Side-chain swaps in a minibinder against a Microcystis hemolysin-type calcium-binding region protein

The most distinctive residue at this site is a phenylalanine on one of the target's strands, with isoleucine, valine and leucine for company and several aspartates nearby. The target is a hemolysin-type calcium-binding region protein from Microcystis, possibly just one domain of it, and the binder is a 73-residue minibinder with three helices. Plausible as they may look, all the structures and binding effects here are computed, not measured.

Target sequence: MATIYGNNSNNSLNGTSSSDTIYGQAGHDNLYGNGGNDVIYGGTGSDNAYGGIGDDWLYGEDGNDKLFGDDGQDYLSGGAGDDTLTGGLGDDYLIGDAGNDVLGGGWGNDVLIGGLGIDVLAGGQGNDTLTGGANADFFDFYSPTYGVDWITDFSVIDDTILVYKTAFGLSSSGAILSNQFSIGSSATTASHRFIYDSVNGALFFDFDGLGGTAQVQIALLNTGLLLTNNDIVAT

Starting binder: DDDESEEDFILILKVAVENGISPFAPGTNEITSKSIDKFFEKTLAFVKKDPDKPEYKDMIAVLEAVVNKRKNR

Predicted starting complex, target first:
């Protein structure tokens, strides 16, 4: 167990294979926990922090930081500024806090909390819990096969579901077409692609509508939302 | 112009920041519904100045969807 201090210059600091505490302080730092269960404080400035193997705690603090949990069950807090948080492997906990943050859970069942600002939350693979927080937030779905994400606070007024057009078999970017969206339990036309069940909150994707391919659940939202095709945007 | 490296929406945020377009209410550190509306409207106007850039084509479609959704809320 080591305690490692940077200074007010741009530093590159390496932990050991044991549990370490790393303080980047000021400057634009590169901070590596390596092995063990580490605690990393970026400090001020735009920092890059890597937890490594083990269950790590990463605090970007002030500045526009990039935090990588890597392997293990990690806790990542962006702090103030526009941060990028990547959980990696394992069941991770990501908090953007203030600013316009990008949160990627990675593999595992992750918890992502955007906080204040315009945040982008991508659960990744697994069954993730996503809370956008205040302001306009964007829930990013890279593939319909990545599991079911629970979006705890989706607001049809402020929030948007993003779907990657290639993996969802869509030909154009922009709002999905009104004939591609339905409220119900399943597709009723060959054109339906997204189905929201307002009774139980399930959001489904159907690759072929009335075709032979079974629909898959991609998300769980609150019940009774006045969801429309304008709430789902292909990217 | 390969769409595998970043999603169009993340690129939209980068373009806005790189060109000084802020989601904050003027002269403050507060984000409001109105300041978010302006953020997306200004970003859309900026990328439309160069509509033939390959990276902007899909961004324009996404931004128009977001701006239209917010105008109709």
């Amino acid at each position: 167990m080591a305690t490692i201090y940077g200074n007010n210059s741009n530093n590159s600091l390496n932990g050991t294979s044991s549990s370490d505490t790393i303080y980047g302080q000021a400057g634009h730092d590169n901070l590596y926990g390596n092995g063990g269960n580490d605690v990393i404080y970026g400090g001020t400035g735009s920092d890059n922090a890597y937890g490594g193997i083990g269950d790590d705690w990463l605090y970007g603090e002030d500045g526009n930081d990039k935090l990588f949990g890597d392997d293990g069950q990690d806790y990542l807090s962006g702090g103030a500024g526009d941060d990028t948080l990547t959980g990696g492997l394992g069941d991770d906990y990501l908090i953007g806090d203030a600013g316009n943050d990008v949160l990627g859970g990675g593999w595992g069942n992750d918890v992502l909390i955007g906080g204040l600002g315009i945040d982008v939350l991508a659960g990744g693979q697994g069954n993730d819990t996503l809370t956008g927080g205040a302001n306009a937030d964007f829930f990013d779905f890279y593939s319909p096969t990545y599991g079911v994400d629970w979006i705890t606070d989706f607001s049809v007024i402020d929030d948007t579901i993003l779907v990657y057009k290639t993996a969802f078999g869509l030909s154009s970017s922009g709002a999905i077409l009104s004939n591609q969206f339905s409220i119900g339990s399943s597709a009723t036309t060959a054109s339906h692609r997204f189905i929201y069940d307002s009774v139980n909150g399930a959001l489904f994707f159907d690759f072929d509508g009335l075709g032979g391919t079974a629909q898959v659940q991609i998300a769980l939202l609150n019940t009774g939302l006045l969801l429309t095709n304008n709430d789902i945007v292909a990217t | 112009d390969d769409d595998e490296s970043e999603e169009d929406f993340i690129l939209i945020l980068k373009v806005a920041v790189e060109n000084g377009i802020s989601p904050f209410a003027p002269g403050t550190n507060e984000i409001t519904s109105k300041s978010i509306d302006k953020f997306f409207e200004k970003t859309l106007a900026f990328v439309k100045k160069d509509p033939d850039k390959p990276e902007y084509k899909d961004m324009i479609a996404v931004l128009e969807a977001v701006v239209n959704k917010r105008k109709n809320r």

That phenylalanine is the target's F138, and at the start the binder meets it with F9, F40 and V66, one from each helix. Every swap below is in the binder. Each mutant is built on, and compared with, the working design, meaning the best one so far.

1. The F9M mutant should bind the target about as well as the starting design does. On helix 1, F9 lies against the target's V120, F138 and L162, and methionine reaches the same residues. A flexible nonpolar chain apparently stands in for the ring, which suggests that this position does not need an aromatic. The working design keeps F9.

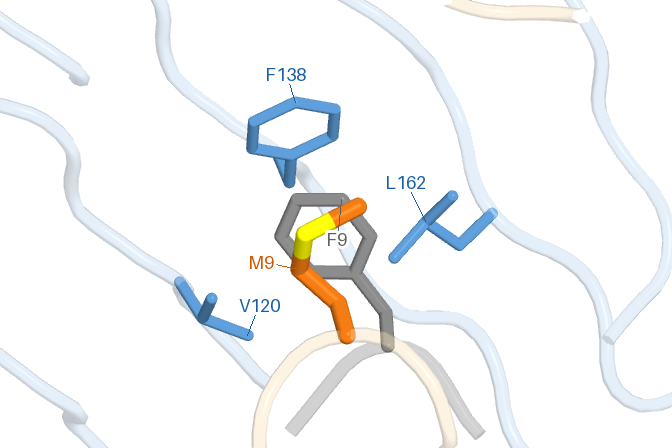
The F9M swap, with the old side chain in gray, the new one in orange and the target's V120, F138 and L162 in blue. In every panel, a dashed line is a polar contact in that particular model; the text follows the consensus of the predictions, so the two can differ.

2. Once A65I is made, the predicted interaction with the target is undermined. A65, on helix 3, nestles against the target's G174, A175 and V233, whereas the isoleucine mutant cannot be placed reliably. The likely trouble is space, since a methyl group so close to a target loop may leave no room for a branched side chain. A65 stays.

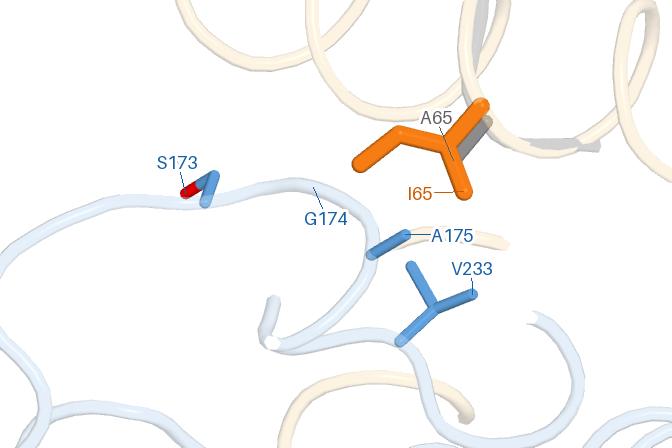
A65I laid onto the earlier design's pose, with the target's S173, G174, A175 and V233.

3. The variant with A61S and K69T is predicted to engage the target less strongly than the working design. Both positions are on helix 3. A61 rests on the target's S173, while K69 hydrogen-bonds to the backbone of the target's V156 and D159 and forms a salt bridge with its D231. The mutant has no dependable pose, but threonine is short and uncharged and could hardly replace those links. The loss cannot be divided between the swaps, and neither is kept.

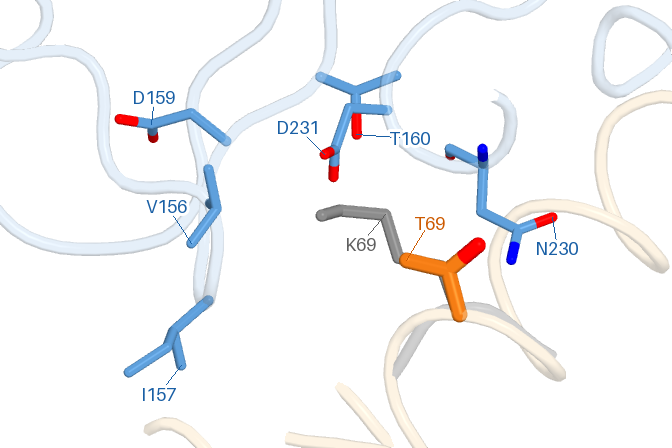
K69T laid onto the earlier design's pose, with target residues including V156, D159 and D231.

4. The K69N variant's predicted grip on the target is looser than before. Here the lysine changes alone, so the loss belongs to this position. Where the asparagine would sit is uncertain. It can donate hydrogen bonds, but it probably falls short of the target backbone at V156 and D159, and it has no charge to offer the target's D231. K69 stays.

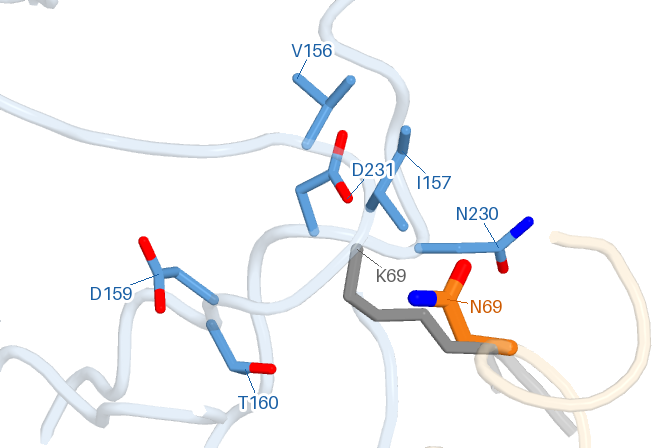
K69N laid onto the earlier design's pose, near the target's V156, D159, N230 and D231.

5. The mutant with E7R and V17R should bind the target more avidly than the working design. E7, in the loop before helix 1, holds a negative charge close to the target's D140. Arginine turns that mismatch into a salt bridge, lies against the target's Y142 and Y164, and hydrogen-bonds to its T235. On helix 1, V17 has no lasting contact, and R17 only grazes the target's N64 and D82. The charge reversal looks like the main cause, though neither swap is tested alone. Both enter the working design.

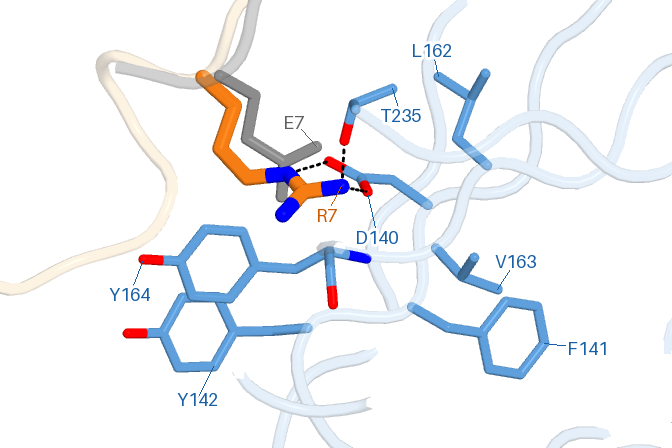
E7R with target residues including D140, Y142, Y164 and T235.

6. Once L13W and V62M are made, the interaction is expected to weaken. L13, on helix 1, lightly brushes the target's V102, I118 and V120, while V62, on helix 3, sits against its V233 and T235. The new contacts cannot be read with confidence. Both swaps add bulk, so crowding is a reasonable guess, but either could be responsible. Both are dropped.

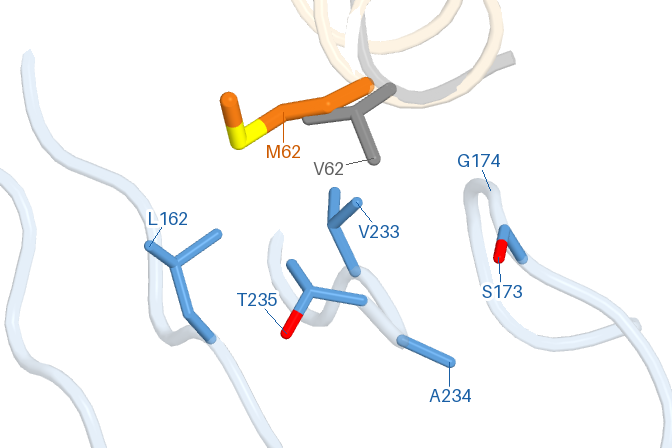
V62M with target residues including L162, V233 and T235.

7. The variant with F40R and V66L is predicted to engage the target far less strongly than the working design. F40, on helix 2, covers the target's I118 and F138, and V66 meets the same F138 from helix 3. No trustworthy pose emerges for the mutant. Arginine would bring a charge onto a nonpolar patch, where shedding its water is costly, and leucine would reshape the adjoining packing. Either or both may hurt, and neither is kept.

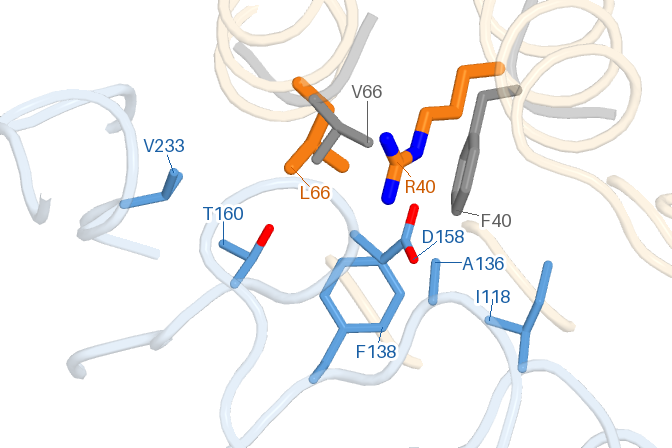
F40R and V66L with target residues including I118, A136 and F138.

8. The D8P variant's modelled grip is about as tight as before. At the start of helix 1, D8 only skims the target's S173 and T235. Proline, often tolerated in a helix's first turn, settles against T235, while the binder's E4 loses its contact with the target's Y142. The gain and loss may cancel, and the working design is unchanged.

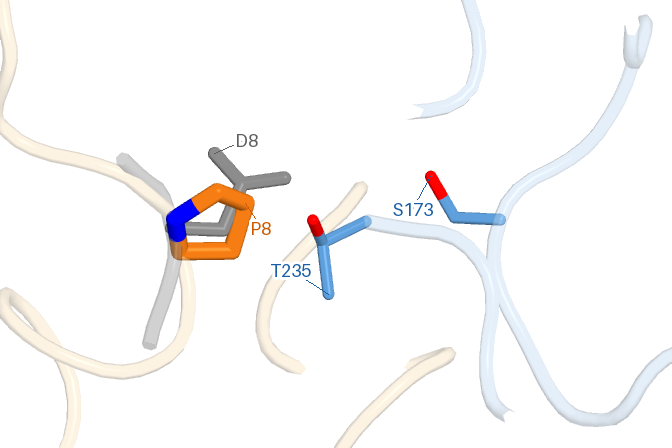
D8P with the target's S173 and T235.

9. The R70K mutant should bind the target less avidly than the working design. R70, on helix 3, makes only glancing contact with the target's A136 and D158, and the lysine's placement is unresolved. The charge is conserved, so these contacts do little to explain the loss. Arginine's longer reach toward the aspartate may matter. R70 stays.

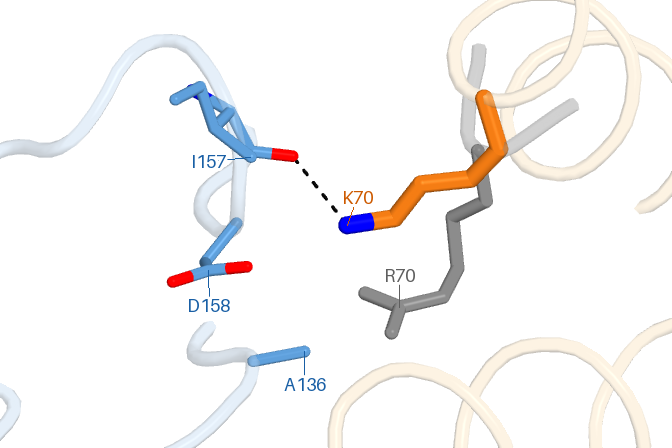
R70K with the target's A136, I157 and D158.

10. Once F24Y is made, the predicted interaction is greatly strengthened. F24 sits in a binder loop with no persistent target contact, and tyrosine just brushes the target's G99. Elsewhere, the binder's I10 gains contact with the target's V120, and the binder's E4 leaves the target's Y142. Such small changes do not account for so large a gain, although the added hydroxyl might influence how the loop sits. Y24 is carried forward.

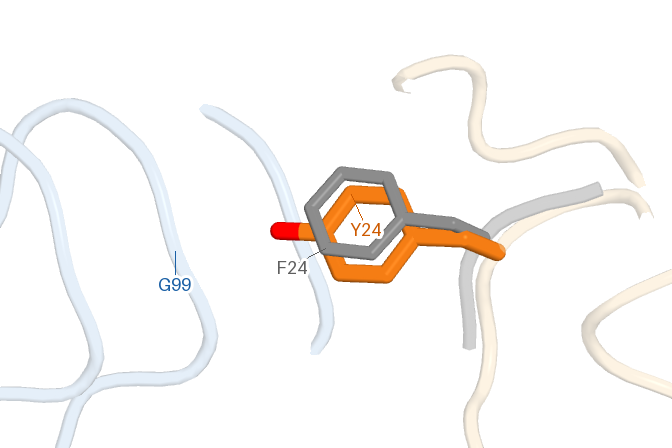
F24Y with the target's G99.

11. With V66L and K69N together, the predicted grip is far looser than before. These helix 3 swaps alter both the packing against the target's F138 and the side chain that links to its V156, D159 and D231, and the mutant's binding mode is uncertain. K69N alone costs less in mutant 4, which hints that leucine adds to the damage, but the working design has changed since then. Neither swap is kept.

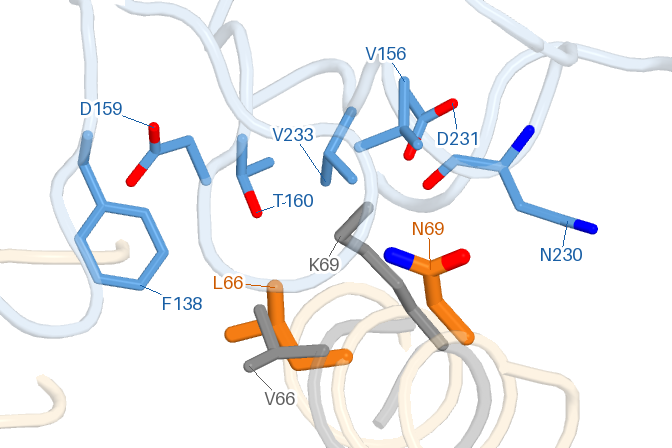
K69N and V66L with target residues including F138, V156, D159 and D231.

12. The F9A mutant should bind the target more avidly than the working design. Alanine still touches the target's V120 and F138 but gives up its L162. Meanwhile the binder's L13 comes to rest on the target's N100, I118 and V120, while the binder's I10, I36 and A65 lose contact with the target's V120, I118 and G174, respectively. A small residue may let helix 1 seat differently, which would also fit the neutral result with the still bulky methionine. A9 joins the working design.

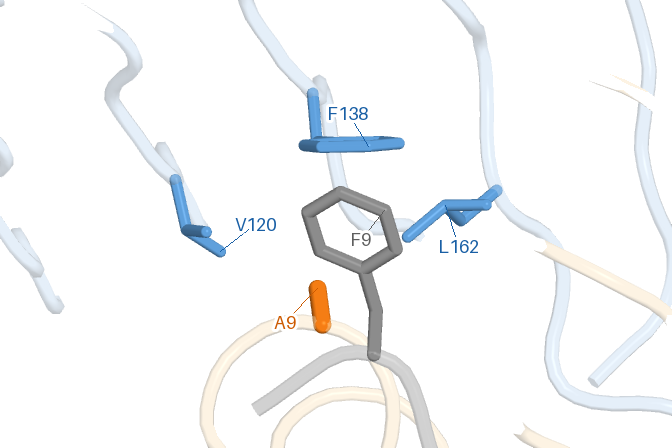
F9A with the target's V120, F138 and L162.

13. Once E6K and I31L are made, the predicted interaction is essentially preserved. Both are loop positions. Residue 6 has no regular target contact with either charge, while leucine at 31 keeps isoleucine's contact with the target's N135 and adds its G117. The binder's R7 and R73 also gain packing against the target's D140 and I157, respectively. Extra contacts evidently need not add up to a better design, and neither swap is carried forward.

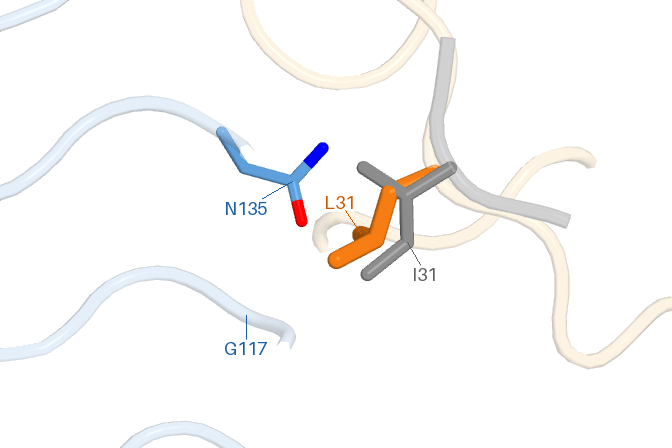
I31L with the target's G117 and N135.

14. The K69R variant is predicted to engage the target less strongly than the working design. Arginine keeps the salt bridge with the target's D231 and the hydrogen bond to its D159 backbone. It loses the bond to the target's V156 and bonds instead to T160 and the N230 backbone. Farther off, the binder's R17 loses a salt bridge it has by now formed with the target's D82. Positive charge alone seems insufficient, and lysine's compact tip may suit this cluster of oxygens better. K69 stays.

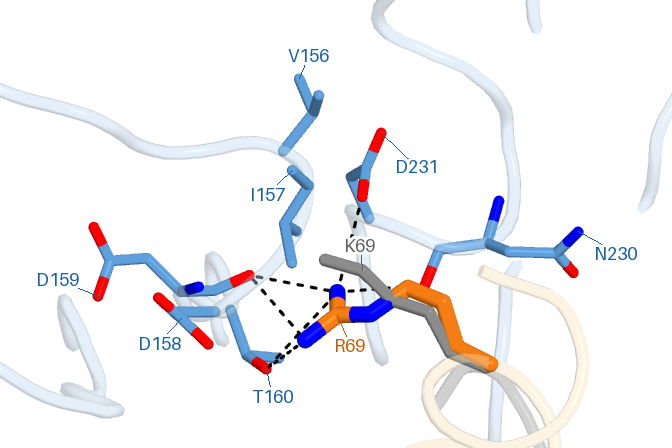
K69R with target residues including V156, D159, T160, N230 and D231.

15. With S5T and F40N, the computed grip is far looser than before. Loop position 5 makes no sustained contact as serine or threonine. F40 lies across the target's I118, A136 and F138, and the small, polar asparagine holds on to none of them. Uncovering that patch is the likeliest cause, in line with mutant 7, though F40 is not changed alone in either. Both swaps are dropped.

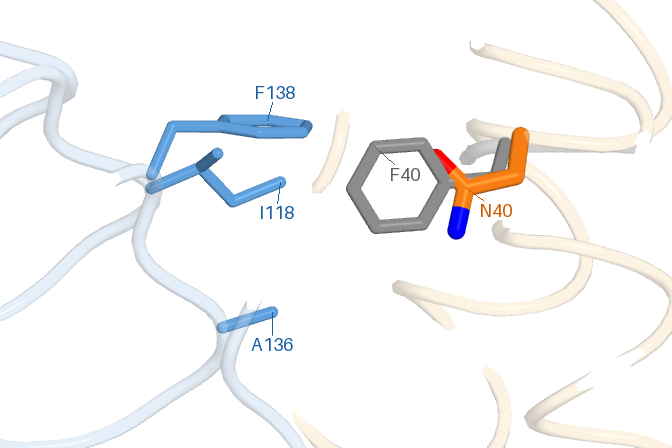
F40N with the target's I118, A136 and F138.

16. The D8P mutant, built this time on the current working design, should bind the target more avidly than that design does. Proline again turns a faint touch on the target's T235 into real packing. Now the neighbouring binder residue R7 also gains packing on the target's D140 and Y142 and a hydrogen bond to T235, while the binder's D58 and V62 ease off the target's S173 and V233, respectively. Proline may steady R7 in a way it does not in mutant 8, before F24Y and F9A are present. P8 is kept.

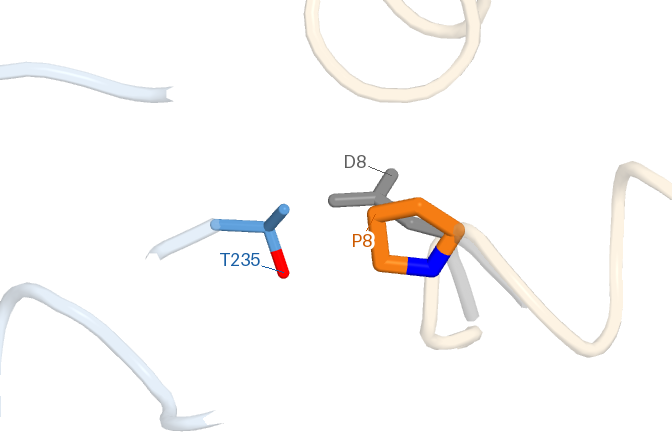
D8P with the target's T235.

17. Once I10G and I31M are made, the predicted interaction is strengthened. On helix 1, I10 leans on the target's V102, whereas glycine scarcely reaches V102 or V120. In the loop, M31 keeps the contact with the target's N135 and adds its G117. The binder's E4 also picks up the target's A122, and the binder's V62 leaves the target's T235. Leucine at 31 makes the same contacts as methionine without a gain in mutant 13, so trimming helix 1 may contribute, but neither swap is isolated. Both are kept.

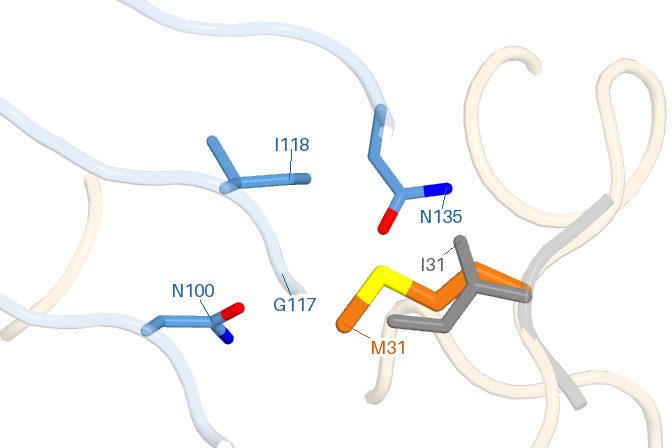
I31M with the target's N100, G117, I118 and N135.

Mutant 17 is the best of the series. It carries E7R, D8P, F9A, I10G, V17R, F24Y and I31M, has a confidently modelled interface, and is predicted to bind far better than the start.

Final binder: DDDESERPAGLILKVARENGISPYAPGTNEMTSKSIDKFFEKTLAFVKKDPDKPEYKDMIAVLEAVVNKRKNR

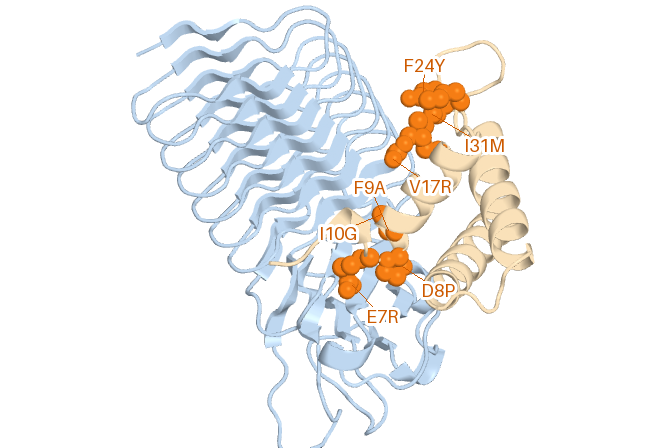
The whole final complex, with the target in pale blue, the binder in pale orange and the side chains that differ from the start as orange spheres.

For this target, the predictions favor a nonpolar centre with well-matched charges around it. The binder's F39 and F40 cover the target's I118, and the binder's F40, V62 and V66 gather around the target's F138. Position 40 appears to need a large nonpolar side chain, while 65 does better with alanine than isoleucine. On helix 1, the favored combination is proline at 8, alanine at 9 and glycine at 10, with L13 reaching the target. In the loops, tyrosine at 24 is strongly favored for reasons the contacts leave open, and methionine at 31 is supported only together with G10.

Around that centre, the predictions favor lysine in particular at 69, facing the target's D231 and nearby backbone. Arginines at 7, 17 and 70 pair with the target's D140, D82 and D158, respectively, and the binder's D58 pairs with the target's K165. The predictions argue against an acidic side chain beside the target's D140, a polar or charged one at 40, and even charge-conserving swaps at 69 or 70. Added bulk at 13, 62 or 66 also looks risky, though that evidence comes only from paired swaps.